Nanobody variants against a DUF3846 domain-containing protein from Bacillales

Target sequence: MKFYVISFDTKLFKMNAEVIKIEWAIHDIYYELSSILGSDSLEFVDFNDEVVMVIDEDGKFKKNNPIFRVITDDGITLDLAGKILFARNVENEFSTDIGSIMAEDIFYLRNNLNIQLLGVVKGE

Starting nanobody, numbered sequentially along the chain: DVQLQASGGGSVQAGGSLRLSCVASQNLSRFFSMGWYRQVPGSQRERVALISRGTAGSAGSVEGRFTISRDNAKNSIYLQMNNLKPEDSAVYYCRARGRSKYWGQGTQVTVSS

In silico complex, binder last:
Amino acid sequence: MKFYVISFDTKLFKMNAEVIKIEWAIHDIYYELSSILGSDSLEFVDFNDEVVMVIDEDGKFKKNNPIFRVITDDGITLDLAGKILFARNVENEFSTDIGSIMAEDIFYLRNNLNIQLLGVVKGE
Amino acid sequence: DVQLQASGGGSVQAGGSLRLSCVASQNLSRFFSMGWYRQVPGSQRERVALISRGTAGSAGSVEGRFTISRDNAKNSIYLQMNNLKPEDSAVYYCRARGRSKYWGQGTQVTVSS
């Protein structure tokens, strides 16, 4: 299972993009997402009909987390804190599950994702 | 097991305002995000606003005239629509996403010139 992940490299002061590959584990997918994002509280925001962004729900309260401005494919502007994980929505009649990002999505995101680093979360 | 009830639609003249409401049958904390969509007959549904626990936003197509909000105590989200235009006429739907997706029934908004 693959995910496309945007993060901020504090040493190089730049955004990173990477593909993370996960082999099947004995835990459900939500456990794996929590491990990648470093949070038990996840937030899911549709990027388009097929692709979902997954972030740490509490990321905006964590000092020095990056703040990214993202414009979704359908034109919604969002300010998201922390790592941003891109996955697929797997739709069926009764549920929406999380699936592997596909090669065509990775190619699209690398070339077309509208994202800007705005800064970092300030402490309270 | 989750129901969403949308309301607040109606007829209004251009330049007017409406506030849509969507009441969930369960606590909003069960959802990762919620949003408002609209549909004109013969077209696909268009997302006009979304709200999550940490963020909210609206579509560029509504030019900042629509504001989404949430009241957890009332298990509700709202869409404040200001300076309405005839092109905003549509059926408006609310949506909630948890590990499943849920749609409300539509509420008609009609804006006359």

All structures and effects reported here are computed predictions, not measurements.

Variant 1. Valine goes in place of binder Gly54, a CDR2 residue whose backbone hydrogen-bonds to target Glu43 and Lys60. The change seems to help predicted binding. Val54 gives up those bonds but rests against target Glu57, while binder Thr55 reaches target Leu78. A side chain here probably covers surface that glycine leaves bare. This variant becomes the template.

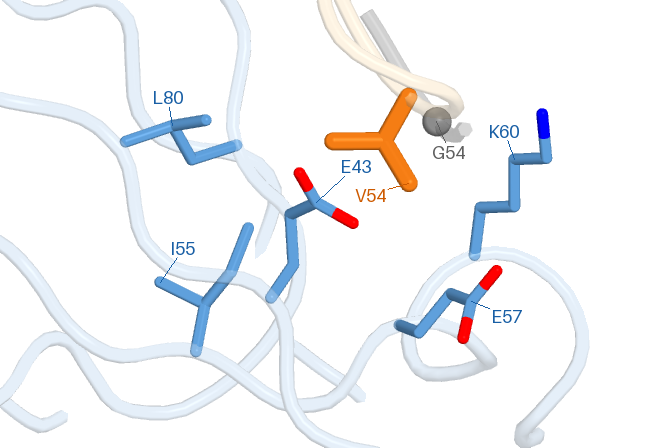
Valine in place of Gly54 near target Glu43, Glu57 and Lys60, with the old side chain gray, the new one orange and target residues blue. Dashes in these pictures mark polar contacts in a single prediction; the text follows the consensus of the predictions, so the two can differ.

Variant 2. Tyrosine goes in place of binder Phe32, which lies against target Phe44 from CDR1, and isoleucine in place of Val54, which touches target Glu57. The swaps are expected to leave affinity intact. Tyr32 adds contact with target Glu43, and Ile54 with target Glu43 and Ile55. The extra coverage apparently buys little, and the template stays.

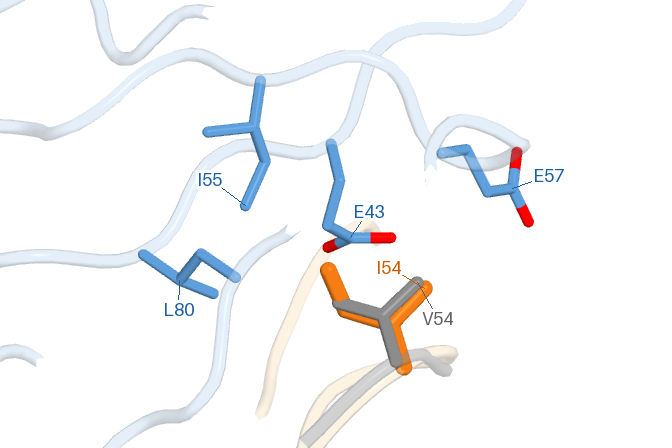
Isoleucine in place of Val54, near target Glu43, Ile55 and Glu57.

Variant 3. The binder gets valine in place of Phe32, beside target Phe44, and aspartate in place of CDR3's Arg97, which touches target Phe44, salt-bridges to Asp46 and hydrogen-bonds to Asn89. Predicted affinity stands far below the template's. Val32 still meets target Phe44, but Asp97 puts a negative charge beside target Asp46. Repulsion is a plausible cause, though the smaller residue at 32 may contribute.

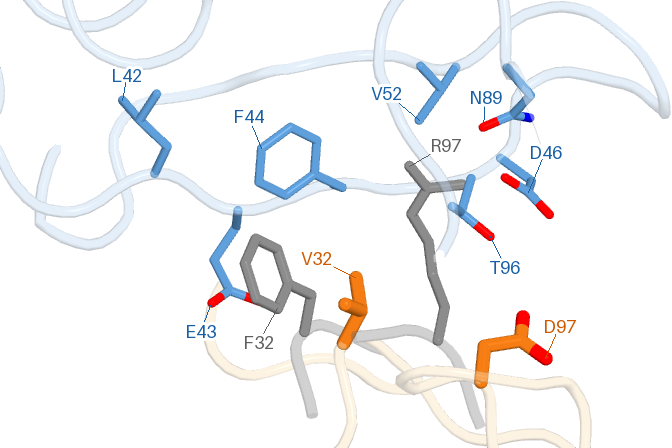
Aspartate in place of Arg97 and valine in place of Phe32, with target Phe44, Asp46 and Asn89.

Variant 4. Proline goes in place of binder Arg53, the CDR2 salt-bridge partner of target Glu57, and histidine in place of Arg97, the partner of target Asp46. The computed change in binding is a large decrease. Pro53 touches target Glu43, and His97 hydrogen-bonds to target Asp46 and Asn89, but neither forms a salt bridge. Lost positive charge or proline's constraint on the loop could be responsible.

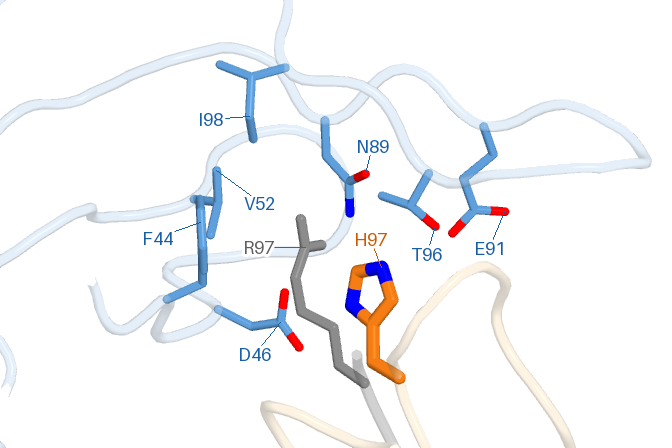
Histidine in place of Arg97, near target Phe44, Asp46 and Asn89.

Variant 5. In CDR2, tyrosine goes in place of Leu50, which nestles against target Val45, Ile76 and Leu78, and glycine in place of Ser58, which only grazes target Gly75 and Ile76. Modelled against the target, the variant shows a large loss in affinity. Tyr50 hydrogen-bonds to the backbone of target Phe44 and keeps Val45, but leaves Ile76 and Leu78. That hydrophobic patch may suit leucine better, although Gly58, still hardly in contact, could also loosen the loop.

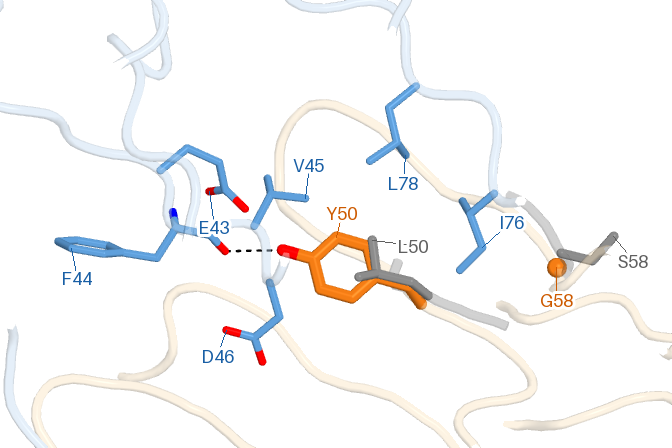
Tyrosine in place of Leu50 and glycine in place of Ser58, with target Val45, Ile76 and Leu78.

Variant 6. The binder takes proline in place of Val54, next to target Glu57, and histidine in place of Arg97, which pairs with target Asp46. The swaps seem to hurt predicted binding badly. The complex is too uncertain for contacts to be read. His97 is shared with variant 4, which casts suspicion on it without clearing the proline.

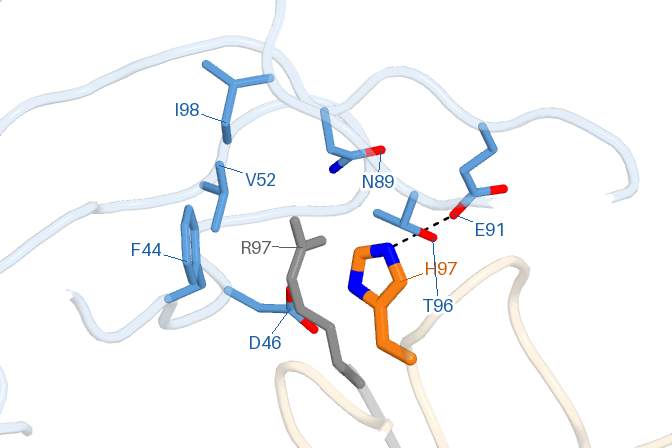
Histidine in place of Arg97, with target Asp46, Asn89 and Glu91.

Variant 7. Asparagine goes in place of binder Ser100, which hydrogen-bonds from CDR3 to the backbone of target Phe94. The swap is expected to leave affinity about where it is. Asn100 trades the bond for contact with target Ser95, suggesting that the bond is replaceable. The template is kept.

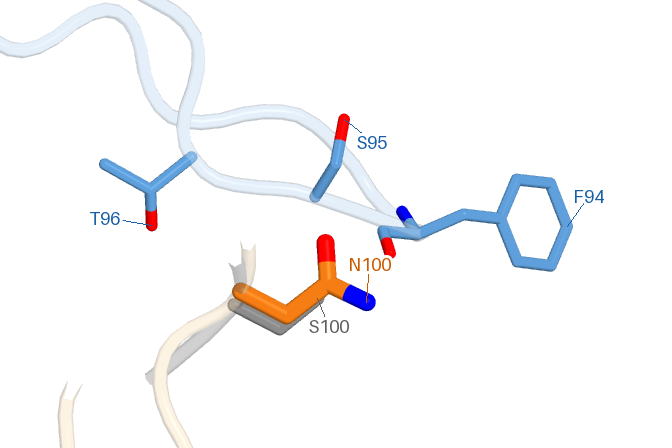
Asparagine in place of Ser100, beside target Phe94, Ser95 and Thr96.

Variant 8. Isoleucine goes in place of CDR2's Ser52, which touches target Glu43, and arginine in place of CDR3's Lys101, which salt-bridges to target Asp46 and Glu91 and touches Thr96. Computed affinity stands well below the template's. Ile52 meets target Val45, which binder Leu50 loses, and Arg101 lies against target Asn89 without the salt bridges. Crowding at 52 or a poorly placed charge at 101 could explain the drop.

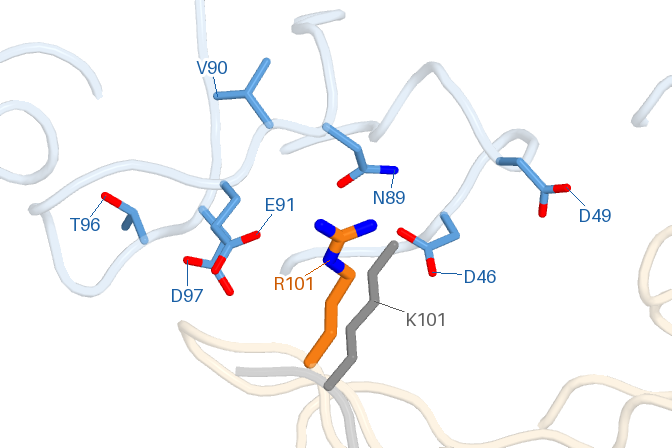
Arginine in place of Lys101, near target Asp46, Asn89 and Glu91.

Variant 9. The binder receives isoleucine in place of Val54, beside target Glu57, and lysine in place of CDR3's Arg99, which touches target Tyr30 and shares a backbone hydrogen bond with Thr96. There is essentially no predicted change in binding. Ile54 again adds target Glu43 and Ile55, while Lys99 keeps the backbone bond and loses target Tyr30, a contact that looks inessential. The template stays.

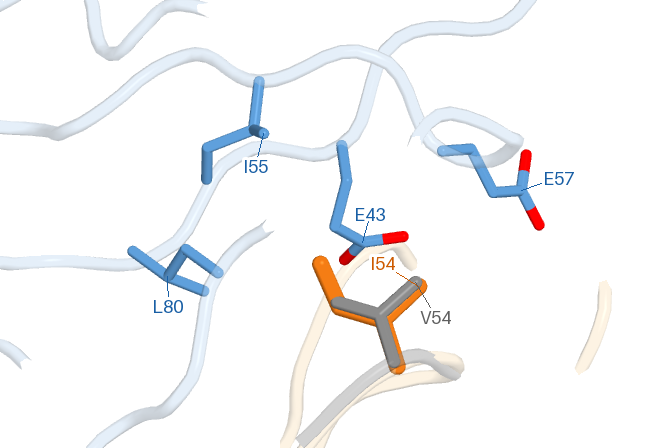
Isoleucine in place of Val54, with target Ile55, Glu57 and Leu80.

Variant 10. Serine goes in place of CDR2's Thr55, which sits against target Leu78 and Leu80, and threonine in place of Arg97, the salt-bridge partner of target Asp46. The model gives a large loss in affinity. Ser55 scarcely reaches the leucines, and Thr97 offers target Asp46 a hydrogen bond but no charge. Every variant lacking Arg97 has fallen steeply, which suggests its charge matters, though each carries a second swap.

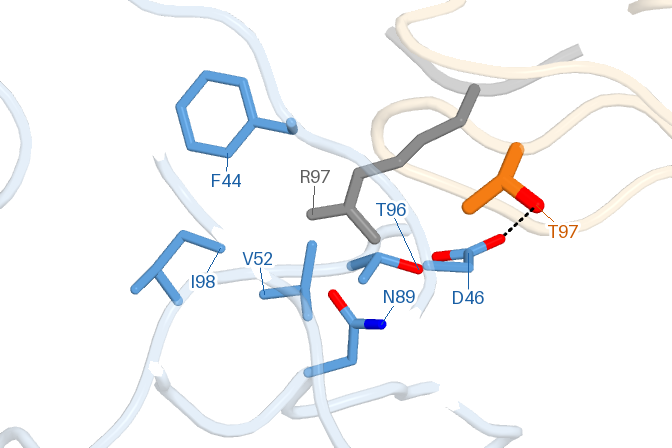
Threonine in place of Arg97, near target Phe44, Asp46 and Asn89.

Variant 11. Leucine goes in place of CDR1's Ser33 and tyrosine in place of Ser100, serines that hydrogen-bond to the backbones of target Phe44 and Phe94 respectively. The change seems to hurt modelled binding considerably. Both bonds go, with Leu33 lying against target Val45 and Asp46, and Tyr100 against target Phe94 and Ser95. A nonpolar group beside the target's aspartate may be costly, but so may the tyrosine's bulk.

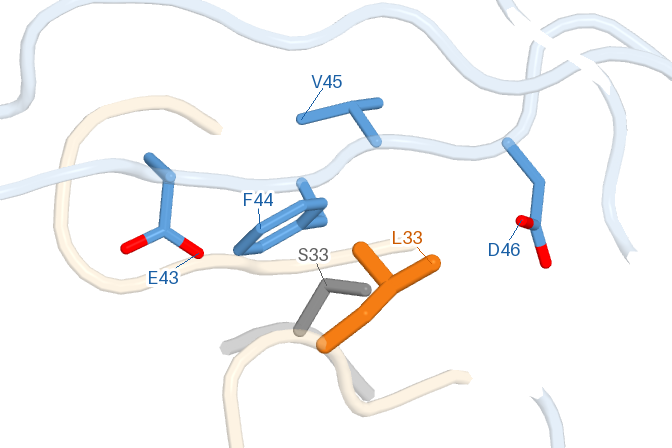
Leucine in place of Ser33, beside target Phe44, Val45 and Asp46.

Variant 12. The binder gets tyrosine in place of Phe32, against target Phe44, and arginine in place of Val54, against target Glu57. The pair is expected to raise affinity. The pose shifts, and Tyr32 adds a hydrogen bond to target Asn89. Arg54 salt-bridges to target Glu57 and Asp58, lies along Lys60 and Phe61, and hydrogen-bonds through its backbone to Glu43. Variant 2 differs only in having isoleucine at 54, so the gain points to arginine, probably because its reach and charge suit this acidic loop. This variant becomes the template.

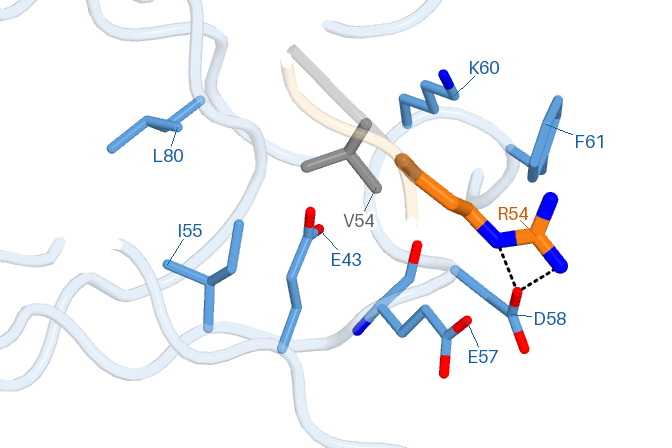
Arginine in place of Val54, among target Glu57, Asp58, Lys60 and Phe61.

Variant 13. In CDR2, phenylalanine goes in place of Arg53, which contacts target Glu43 and salt-bridges to Glu57, and leucine in place of Gly57, which just brushes target Ile76, Thr77 and Leu78. Predicted affinity stands far below the template's. No reliable binding arrangement emerges, so contacts cannot explain the result. Either bulky side chain might lack room.

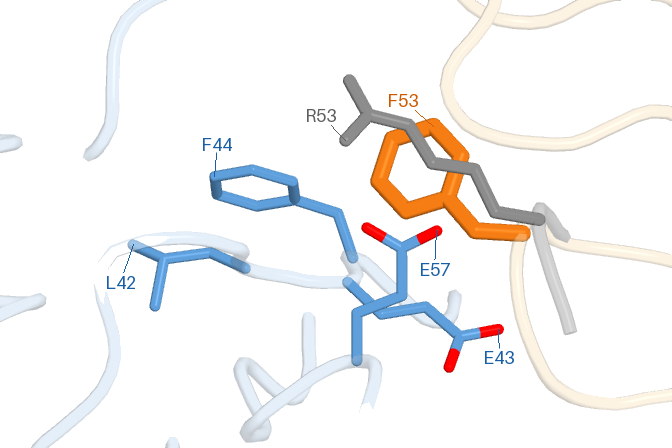
Phenylalanine in place of Arg53, laid onto the template's pose near target Glu43 and Glu57.

Variant 14. Asparagine goes in place of binder Ser33, now hydrogen-bonded to target Asp46, and alanine in place of Arg53, salt-bridged to target Glu57. The computed change in binding is negligible. Asn33 hydrogen-bonds to the target backbone at Phe44 and Asp46. Ala53 keeps its backbone bond to target Glu43 but loses the salt bridge, which may be dispensable with Arg54 next door. The template is unchanged.

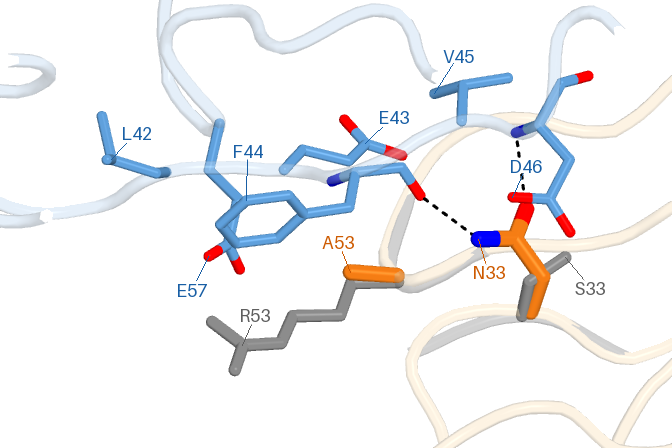
Alanine in place of Arg53 and asparagine in place of Ser33, with target Glu43, Phe44, Asp46 and Glu57.

Variant 15. The binder takes serine in place of Arg53, which contacts target Glu43 and Glu57, and tyrosine in place of Ser58, now sharing a backbone hydrogen bond with target Thr77. The modelled variant shows no real change in affinity. Ser53 hydrogen-bonds to target Glu57, and Tyr58 keeps the backbone bond. A small residue again seems acceptable at 53, and the template stays.

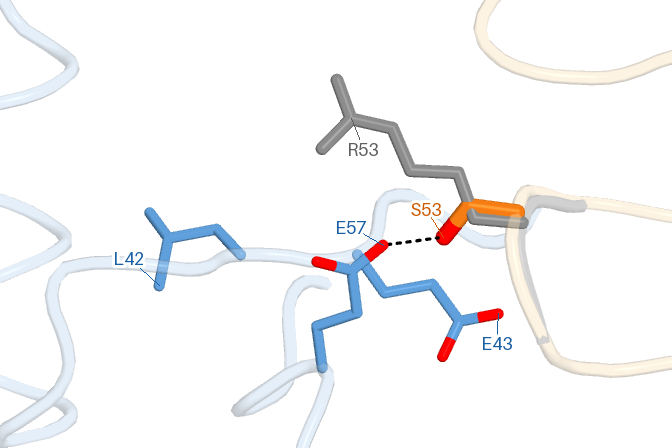
Serine in place of Arg53, near target Glu43 and Glu57.

Variant 16. Histidine goes in place of binder Ser58, backbone-bonded to target Thr77, and tyrosine in place of Arg99, now hydrogen-bonded to target Phe94 and Thr96. The swaps seem to do nothing to predicted binding. His58 preserves the backbone bond, while Tyr99 exchanges its hydrogen bonds for contact with target Phe94. Position 99 apparently needs no charge. The template is retained.

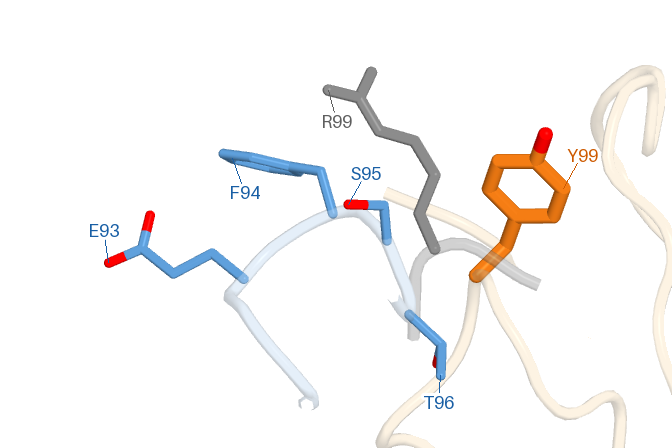
Tyrosine in place of Arg99, beside target Glu93, Phe94 and Thr96.

Variant 17. Threonine goes in place of binder Ser52, which now both touches and hydrogen-bonds to target Glu43. The swap is expected to leave affinity intact. Thr52 makes the same contacts, presumably because it retains a hydroxyl on a small side chain. The template stays.

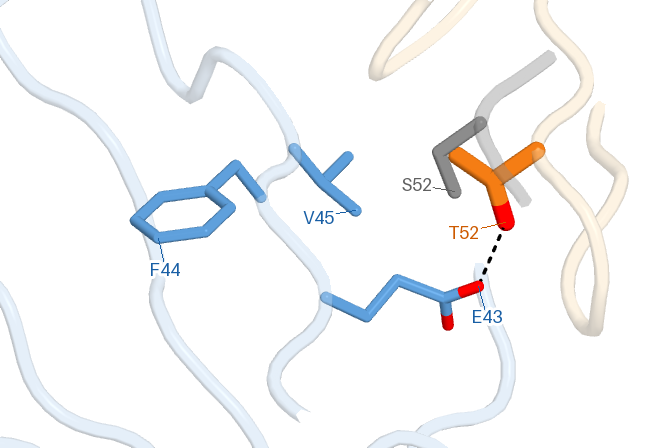
Threonine in place of Ser52, near target Glu43, Phe44 and Val45.

Variant 18. Phenylalanine goes in place of CDR1's Met34, which has no consistent target contact, and tyrosine in place of Ser58, backbone-bonded to target Thr77. Predicted affinity stands above the template's. Phe34 also makes no lasting contact, and Tyr58 keeps the backbone bond. Binder Arg97 gains a hydrogen bond to the backbone of target Asn48, but it does so in variant 15 too, so the contacts do not explain the gain. Both swaps are carried forward, with neither singled out as the cause.

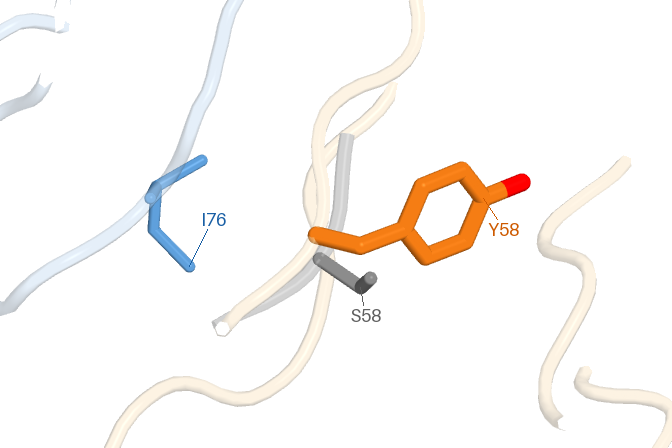
Tyrosine in place of Ser58, near target Ile76.

Variant 18 is the best design overall, differing from the start at Tyr32, Phe34, Arg54 and Tyr58. Its interface is modelled with confidence, and its predicted affinity is far above the starting nanobody's.

Final sequence: DVQLQASGGGSVQAGGSLRLSCVASQNLSRFYSFGWYRQVPGSQRERVALISRRTAGYAGSVEGRFTISRDNAKNSIYLQMNNLKPEDSAVYYCRARGRSKYWGQGTQVTVSS

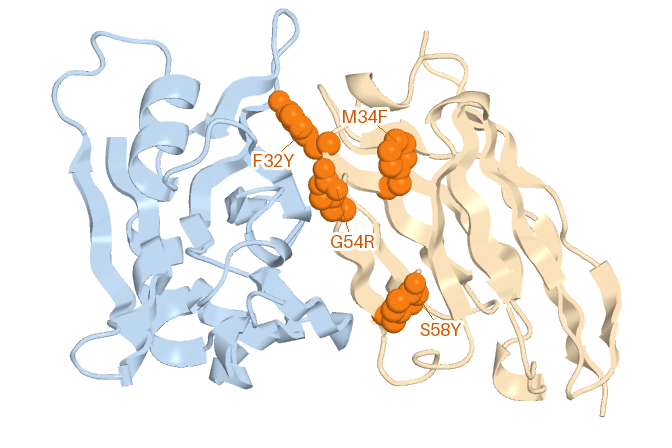
The whole final complex, with the target pale blue, the binder pale orange and side chains that differ from the start as orange spheres.

The predictions favor well-placed positive charges against this acidic target. Binder Arg54 pairs with target Glu57 and Asp58, while binder Arg95, Arg97 and Lys101 cover target Asp46, Asp49 and Glu91 between them. Framework Arg47, never varied, pairs with target Asp74. Charge seems optional at binder positions 53 and 99.

Around these charges, the favored binder has an aromatic ring at 32 against target Phe44, leucine at 50 against target Ile76 and Leu78, and a small polar residue at 33. Serine or threonine at binder position 52, together with Thr55, supplies hydrogen bonds to target Glu43. Binder position 58 holds target Thr77 through the backbone and accepts several side chains.

The predictions argue most consistently against replacing binder Arg97. They also caution against proline at 53 or 54, arginine at 101, serine at 55, and bulky hydrophobic or aromatic replacements at 33, 50, 52, 53, 57 or 100, though each of these appears only alongside another swap.